How does a small protein grip a surface that mixes aromatic rings, greasy loops, exposed backbone and scattered charges? It must cover the nonpolar patches without denying the polar groups a partner. That is the problem posed by our target, a probable zinc-binding domain-containing protein from a Gemmatimonadota bacterium.

Target sequence: MYGEIPLLSREYTLPDGKTYEWYEPDPDYRPVLPEGAVRGDPSRQVYCSALHIPKYFYVDEERECVECGESFAFTGKEQQFWYEQLGFNLNSVAIRCPGCRALRRRASRYGRQIGMARKASAERPDDPTPYLELAEGLVRQFQNGSTGNLDEAIWAARQARKLWPGTPEPDFWEGLSHWMSDRRPEGRKCLSRFRSHPALVRRRYRGMSDEARGLLESED

Starting binder, an 88-residue minibinder: MIKLIKALIAMVQNNTGSNEALFEAVKQKIDQSNIKDEQKKILRKRVDSSAKKDDPEMLLITLQRILAELEELVKKSGGSDDNYIYYD

Here is the predicted structure of the unmutated complex.
């Protein structure tokens, strides 16, 4: 017994014929749940039975986000999903609110894009496409994590413009980079040039055009 | 935890003193570690089971099995997710 938790015991035989008993928390134990608790299923959890007690139920936990500092609930239903579906270690806990977690997931995706684009631009320096992908990745990484090399994004946008003068897209990425670097006059200039480009009638630019408009219409 | 278990295994394998002194030294090492109090209690209980039988080989087997389960746990719980902190 670990407190009120029953143990299972079984006998094991080693290759040399020596035997020993082993005990672990009973995965089929069903305690009476506290009010509002979500029942746990130890058979679906990832834990060390020799050292850990499985979670027989989950209760909401109030936590503070390490990124934004706001309070959030790590709910019993979310815990069930984490430990029983995603297979997270039972010794882990949520440290970021759902919003900041979503931002970090997007930023991680853009990190892969940045790495691939750097490699491709080194291998094909006369191809504008890797430079556009690099600028996009760096800008979006910064937007989702407030970290990243916006000067490199500007450099990449300018390389793409040099190689492909007729495309409006470099002005979008350079403009966003200036905007996020607190250089609003430069950012406004680039984004306005982007929005006035004849090619913006194409569907591929509709999202970028809407985003640029939203920034240009914002105060300051 | 894995580092602690490896250290305990080494203590048992390299013991040149009495069994009683070994079991007490192992418990002290557990108590001085930075693992959760719950895990200290469970691990000490397993050491006590071997101590009652005066059987350091049983303790070694126990610790080696714990290490194997922990190493398997690391493989299963997998990748680095930046959204949580792992507590030892």
């Amino acid at each position: 017994m670990y407190g009120e938790i029953p143990l299972l015991s079984r006998e094991y035989t080693l290759p040399d014929g020596k035997t020993y008993e082993w005990y672990e928390p009973d995965p089929d134990y069903r305690p009476v749940l506290p009010e509002g608790a979500v029942r746990g299923d130890p058979s679906r959890q990832v834990y060390c039975s020799a050292l850990h007690i499985p979670k027989y139920f989950y209760v909401d936990e109030e936590r503070e986000c390490v990124e934004c500092g706001e309070s959030f609930a790590f709910t019993g239903k979310e815990q069930q999903f984490w430990y029983e579906q995603l297979g997270f270690n039972l010794n882990s806990v949520a440290i970021r609110c759902p919003g900041c977690r979503a931002l970090r997931r997007r930023a991680s995706r853009y990190g892969r894009q940045i790495g691939m684009a750097r490699k491709a631009s080194a291998e094909r320096p006369d191809d504008p496409t890797p430079y556009l992908e690099l600028a996009e990745g760096l800008v979006r990484q910064f937007q989702n994590g407030s970290t990243g090399n916006l000067d490199e994004a500007i450099w990449a946008a300018r390389q793409a413009r040099k190689l492909w003068p007729g495309t409006p897209e470099p002005d979008f990425w350079e403009g966003l980079s200036h905007w996020m670097s607190d250089r609003r006059p430069e950012g406004r200039k680039c984004l306005s040039r982007f929005r006035s480009h004849p090619a913006l009638v194409r569907r591929r630019y509709r999202g970028m055009s809407d985003e640029a408009r939203g920034l240009l219409e914002s105060e300051d | 935890m894995i580092k602690l278990i490896k250290a305990l295994i080494a203590m048992v394998q390299n013991n040149t003193g009495s069994n009683e002194a070994l079991f007490e030294a192992v418990k002290q090492k557990i108590d001085q570690s930075n693992i959760k109090d719950e895990q200290k209690k469970i691990l000490r209980k397993r050491v006590d089971s071997s101590a009652k039988k005066d059987d350091p080989e049983m303790l070694l087997i126990t610790l080696q099995r714990i290490l194997a389960e922990l190493e398997e746990l690391v493989k299963k719980s997998g990748g680095s997710d930046d959204n949580y902190i792992y507590y030892d």

Binder helices 3 and 4 lie across target Y20, W22, Y23 and the loop from V46 to I53, while a short tail runs beside target V93 and I95. All structures and outcomes here are computed, with no affinity measurement behind them. Each trial alters the best binder so far, the incumbent, and is compared with it.

## Trial 1: Helix 4

What happens with R to E at position 65 and L to F at position 73? The pair is predicted to weaken binding. Binder R65 hydrogen-bonds to target Y12 and Y20, whereas the shorter, acidic E65 touches only target W22. F73 keeps the leucine's partners, target V46, Y47 and N89, and adds C48 and H52. The lost bonds may outweigh that coverage, but the two effects cannot be separated. The starting design stays.

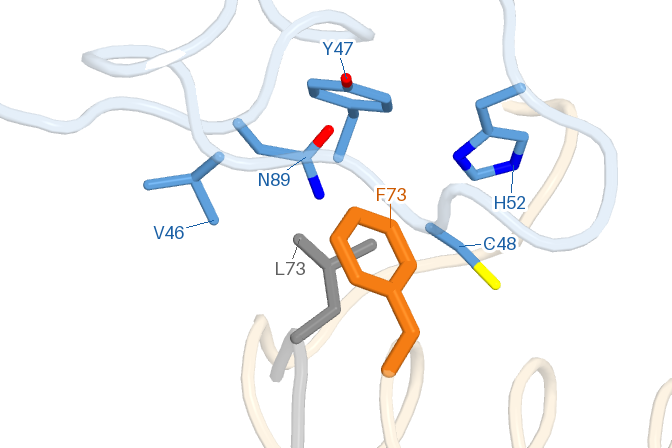
L to F at position 73 near target V46, Y47, C48, H52 and N89, with the old side chain gray, the new orange and target residues blue. Throughout, dashed lines are the polar contacts of just the one model drawn; the description keeps to bonds found in a majority of the models.

## Trial 2: Helix 4

Does shrinking two side chains matter, T to S at position 62 and L to V at position 73? The pair is predicted to be harmless. Binder S62 still meets target W22, and V73 trades target N89 for C48 while holding V46 and Y47. Coverage seems largely preserved, and neither is kept.

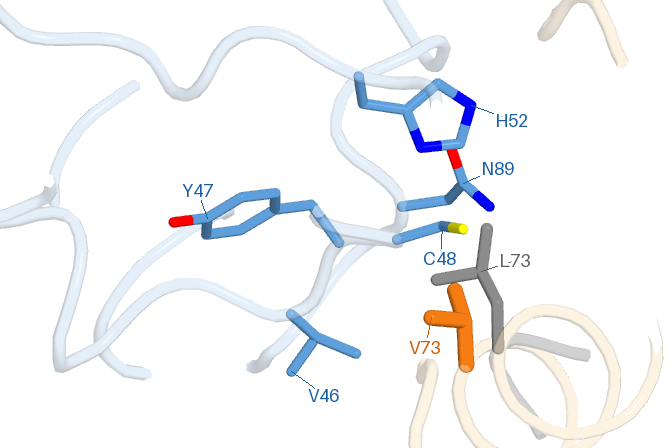
L to V at position 73, with target V46, Y47 and C48.

## Trial 3: Helices 3 and 4

What about K to R at position 41 with L to F at position 73? This is a predicted gain. Binder K41 has no lasting partner, but R41 forms a salt bridge with target E4 and a hydrogen bond to the backbone of target I5, as suits arginine's broad, donor-rich tip. F73 again adds target C48 and H52. They share the credit, and both enter the incumbent.

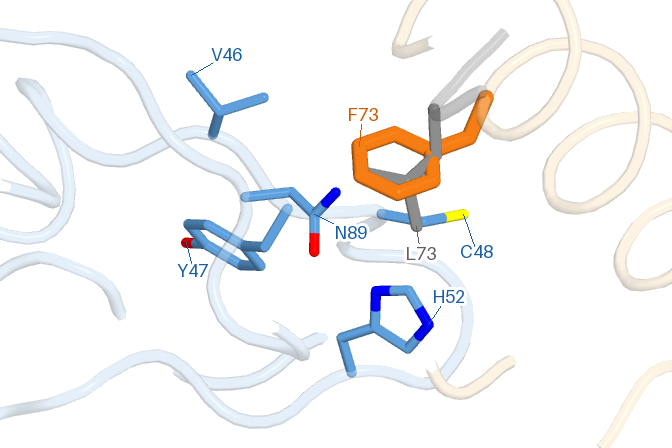
L to F at position 73, with target V46, Y47, C48, H52 and N89.

## Trial 4: Helix 4

How do I to V at position 66 and L to I at position 70 fare? The computed effect is neutral. Binder V66 retains target W22 and L51; I70 retains target C48 and L51 but lets go of H52. These nonpolar patches appear to tolerate modest reshaping. The incumbent stands.

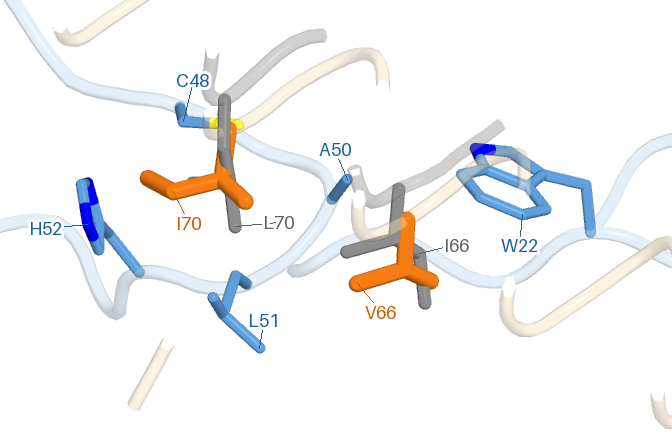
I to V at position 66 and L to I at position 70, with target W22, C48, L51 and H52.

## Trial 5: Helix 3 and the tail

What follows from Q to A at position 39 and D to A at position 82? Together they are computed to be unfavorable. Binder Q39 hydrogen-bonds to the backbone of target L51, which alanine's methyl cannot do, and A82 gives up a salt bridge to target R104. The binder repositions, and its R41 parts from target E4. Either substitution could be responsible, and both are dropped.

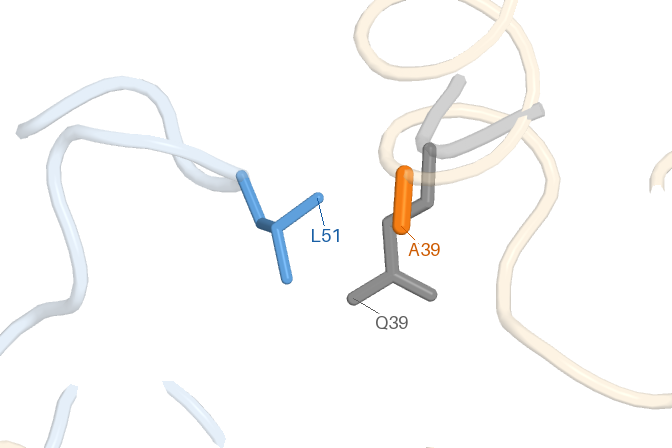
Q to A at position 39 beside target L51, with the old binder overlaid on the new pose.

## Trial 6: Helix 3 and the tail

And I to K at position 42 with I to Y at position 85? The result is a large predicted loss. Binder I42 rests against target L7 and P25; K42 meets target Y2 instead, and the binder moves. In the tail, Y85 settles against target I95, replacing glancing contacts. A charge on a greasy patch is a plausible culprit, though untested alone. Neither is kept.

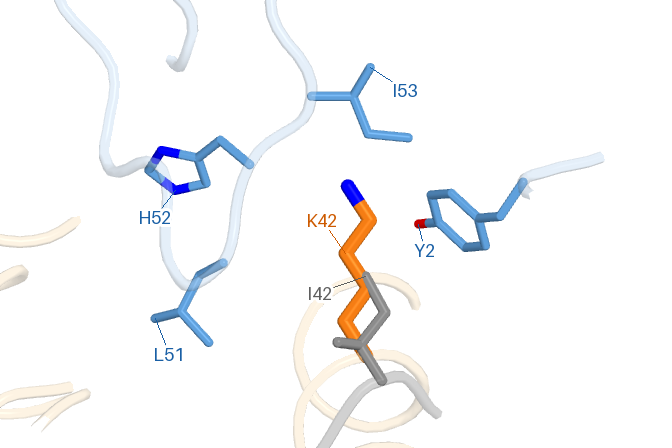
I to K at position 42, with target Y2, L51, H52 and I53.

## Trial 7: The tail strand

What does Y to F at position 86 do? Predicted binding is essentially unchanged. In the incumbent, binder Y86 has no consistent partner, and F86 only grazes target F88 and S108, so the hydroxyl seems to contribute little. Tyrosine stays.

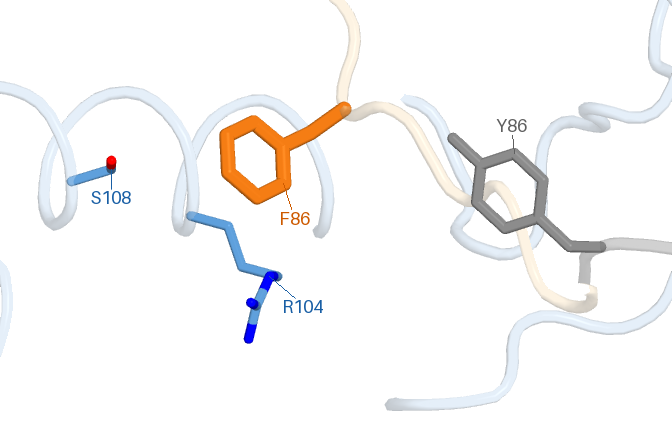
Y to F at position 86, with target R104 and S108.

## Trial 8: Helix 3

How do two leucines fare, Q to L at position 39 and K to L at position 45? They are predicted to be harmful. Binder L39 cannot make glutamine's backbone hydrogen bond and merely brushes target L51 and H52. L45 leaves the lysine's partners, target L7 and Y23, for Y2. The binder slides, again separating its R41 from target E4. Two losses now involve position 39, which is suggestive without isolating it. The incumbent remains.

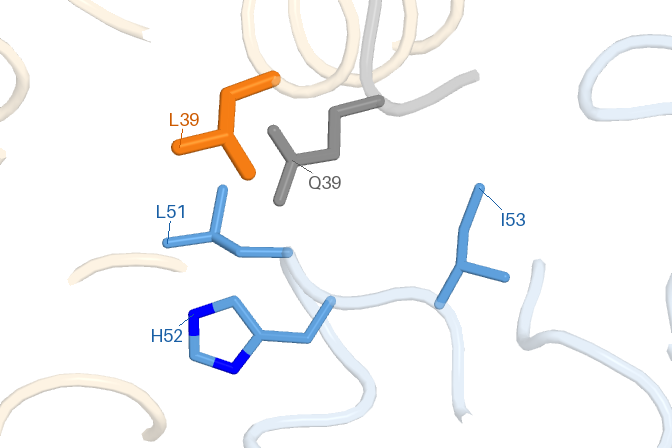
Q to L at position 39, with target L51, H52 and I53.

## Trial 9: The tail strand

What comes of Y to Q at position 84? It is predicted to be harmless. Binder Y84 only skims target W82, F88 and their neighbors, and Q84 is just as loose near target R63, N91 and V93. There seems little to lose, and the incumbent is unchanged.

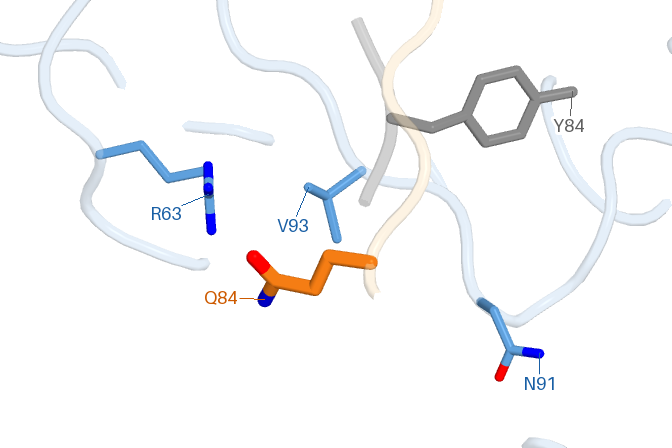
Y to Q at position 84, with target R63, N91 and V93.

## Trial 10: The tail strand

And a shorter amide, Y to N at position 84? The computed outcome is again neutral. Binder N84 replaces the ring's faint contacts with faint ones to target N91 and V93. The position apparently needs no aromatic ring, though tyrosine is retained.

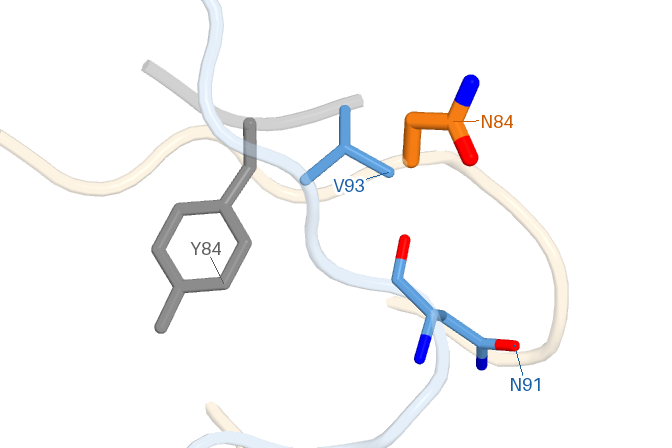
Y to N at position 84, with target N91 and V93.

## Trial 11: Helix 4 and the tail

What do R to V at position 65 and N to W at position 83 bring? There is no predicted gain or loss. Binder V65 keeps target W22 but loses Y12 and the hydrogen bond to Y20. W83, unlike the loosely placed asparagine, lies against target C48, L51, H52 and N91 in a rearranged complex. The effects may cancel, or both may be small. Neither goes forward.

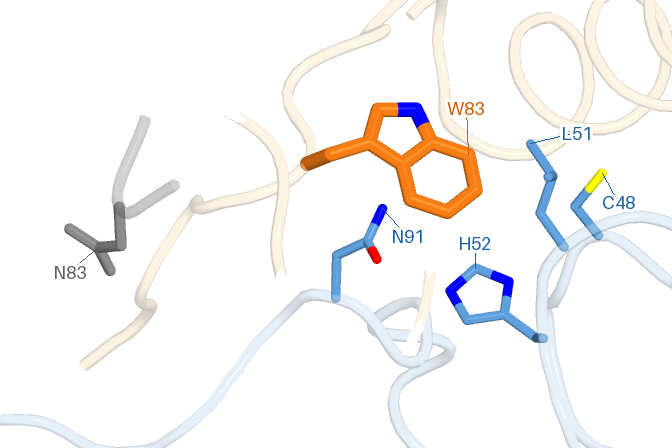
N to W at position 83, with target C48, L51, H52 and N91.

## Trial 12: The tail loop

What about N to V at position 83 alone? Predicted binding holds level. Binder V83 sits against target W82, F88 and S92, more firmly than the asparagine sits anywhere, and binder D81 gains a salt bridge to target R104. These added contacts do not explain the flat outcome. The incumbent stands.

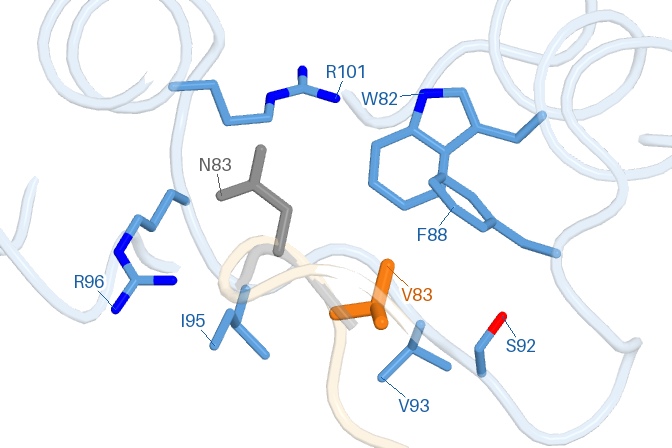
N to V at position 83, with target W82, F88 and S92.

## Trial 13: Helix 3

What does E to S at position 38 change? It is computed to be unfavorable. Binder E38 hydrogen-bonds to the backbone of target I5 and leans on I5 and I53; serine hardly reaches I53. The binder resettles, and its Q39 loses hold of target L51. Glutamate's length and acceptor group probably help seat this end of the helix, so it stays.

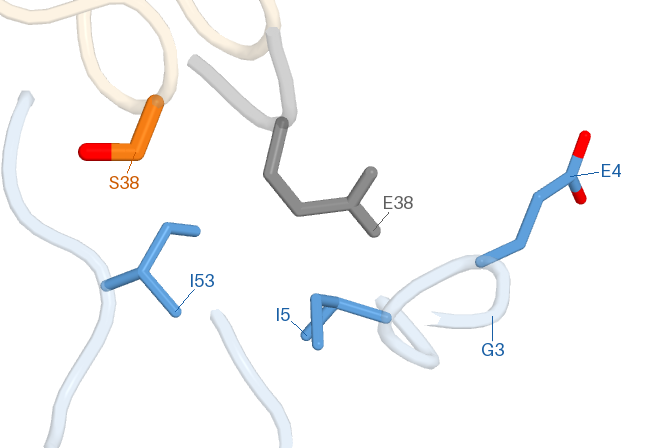
E to S at position 38, with target G3, E4, I5 and I53.

## Trial 14: The tail loop

How does D to W at position 82 turn out? It is predicted to be harmless. The binder's salt bridge to target R104 disappears, and the tryptophan finds no regular partner. That bridge looks dispensable, which points suspicion for trial 5 toward position 39. Aspartate is retained.

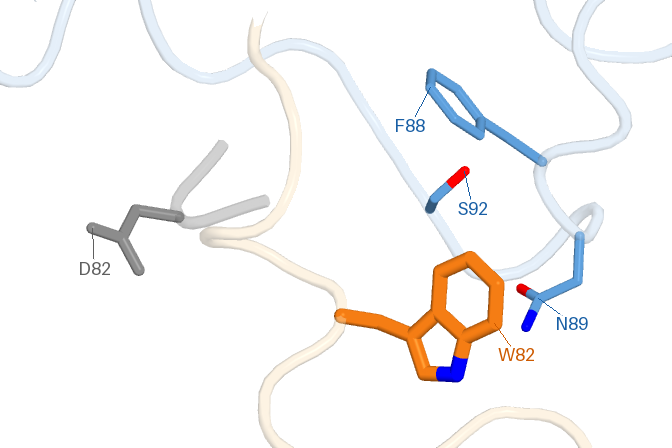
D to W at position 82, with target F88, N89 and S92.

## Trial 15: Helix 4 and the tail

What results from R to L at position 65 and I to T at position 85? The pair is predicted to weaken binding greatly. Binder L65 touches target Y20 and W22 but loses Y12 and the hydrogen bond. T85 drifts from light contacts around target V93 to graze target W82, and binder R41 loses its salt bridge. Trial 11 tolerates losing R65, and both large losses alter I85, so position 85 may matter, although its sparse contacts do not show why. Both are dropped.

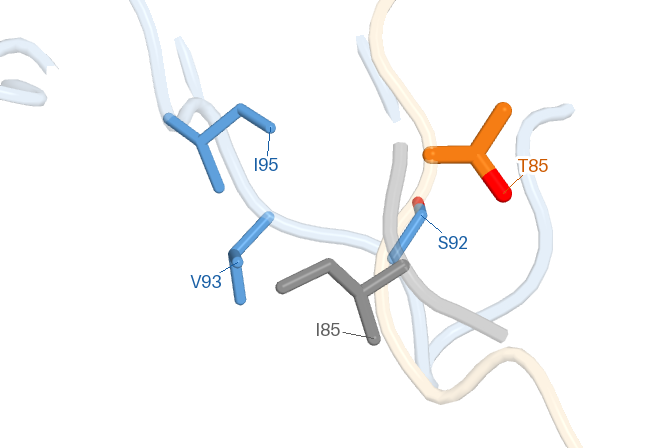
I to T at position 85, with target S92, V93 and I95.

## Trial 16: Helix 3

What is the effect of R to H at position 46? It is predicted to strengthen binding. Binder H46 keeps contact with target W22 and Y23 while giving up arginine's hydrogen bonds to the backbone of target Y23 and A50. Meanwhile binder I42 gains target L51, and binder S49 gains target Y23. A compact, mostly neutral ring may fit this aromatic patch better and let its neighbors close in. H46 joins the incumbent.

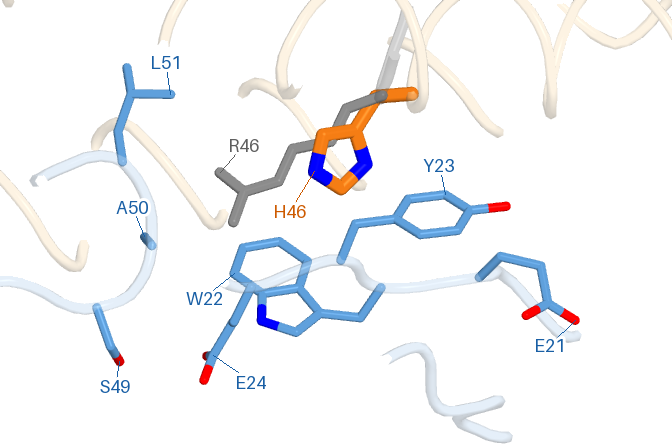
R to H at position 46, with target W22, Y23, A50 and L51.

## Trial 17: Helix 3

What does K to W at position 45 do? The substitution is computed to be neutral. Binder W45 covers target L7 and Y23 just as lysine does, suggesting that lysine's hydrocarbon stem already suffices. It is not adopted.

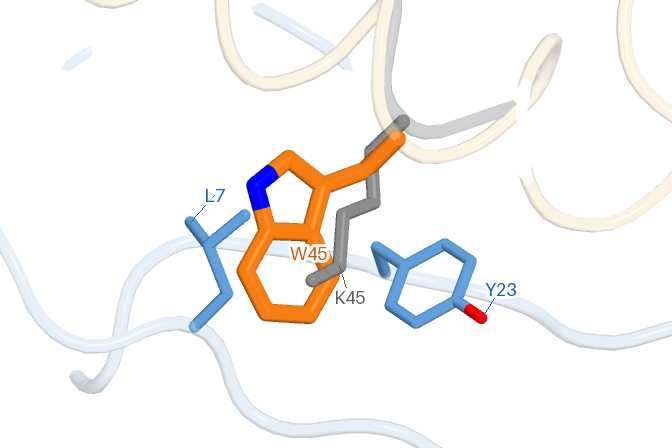
K to W at position 45, with target L7 and Y23.

## What this target wants

The best design comes from trial 16 and carries K to R at position 41, R to H at position 46 and L to F at position 73. It is a large predicted gain over the start, with a confidently modelled interface.

Final binder: MIKLIKALIAMVQNNTGSNEALFEAVKQKIDQSNIKDEQKRILRKHVDSSAKKDDPEMLLITLQRILAELEEFVKKSGGSDDNYIYYD

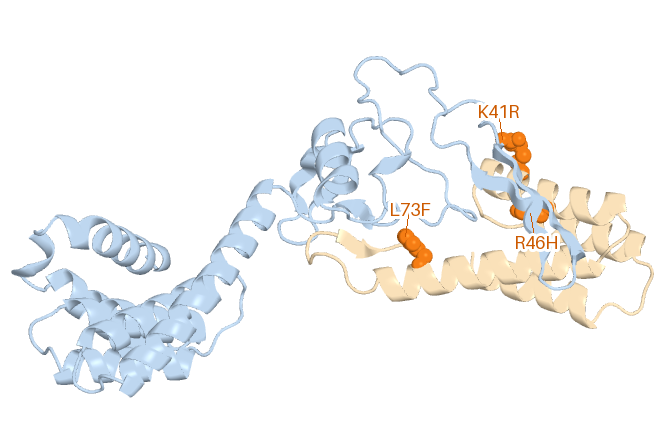
The final complex, with the target pale blue, the binder pale orange and side chains that differ from the start as orange spheres.

On binder helix 3, the predictions favor polar side chains long enough to reach the target's backbone: E38 toward target I5, Q39 toward target L51, and R41, which also pairs with target E4. Beside them belong nonpolar I42 and a histidine ring at position 46 against target W22 and Y23. Of these, only positions 38 and 46 are tested alone.

On binder helix 4, they favor nonpolar side chains at positions 66 and 70, with some latitude in shape, and F73 over target V46, Y47, C48 and H52, whose predicted gain comes only alongside R41. Binder R65 is worth keeping near target Y12, Y20 and W22. In the tail, positions 82, 83, 84 and 86 tolerate the substitutions tried.

Avoid shortening binder E38 to serine. On the weaker evidence of paired substitutions, also avoid removing the amide at position 39, placing a charge at 42 or an acid at 65, and replacing I85.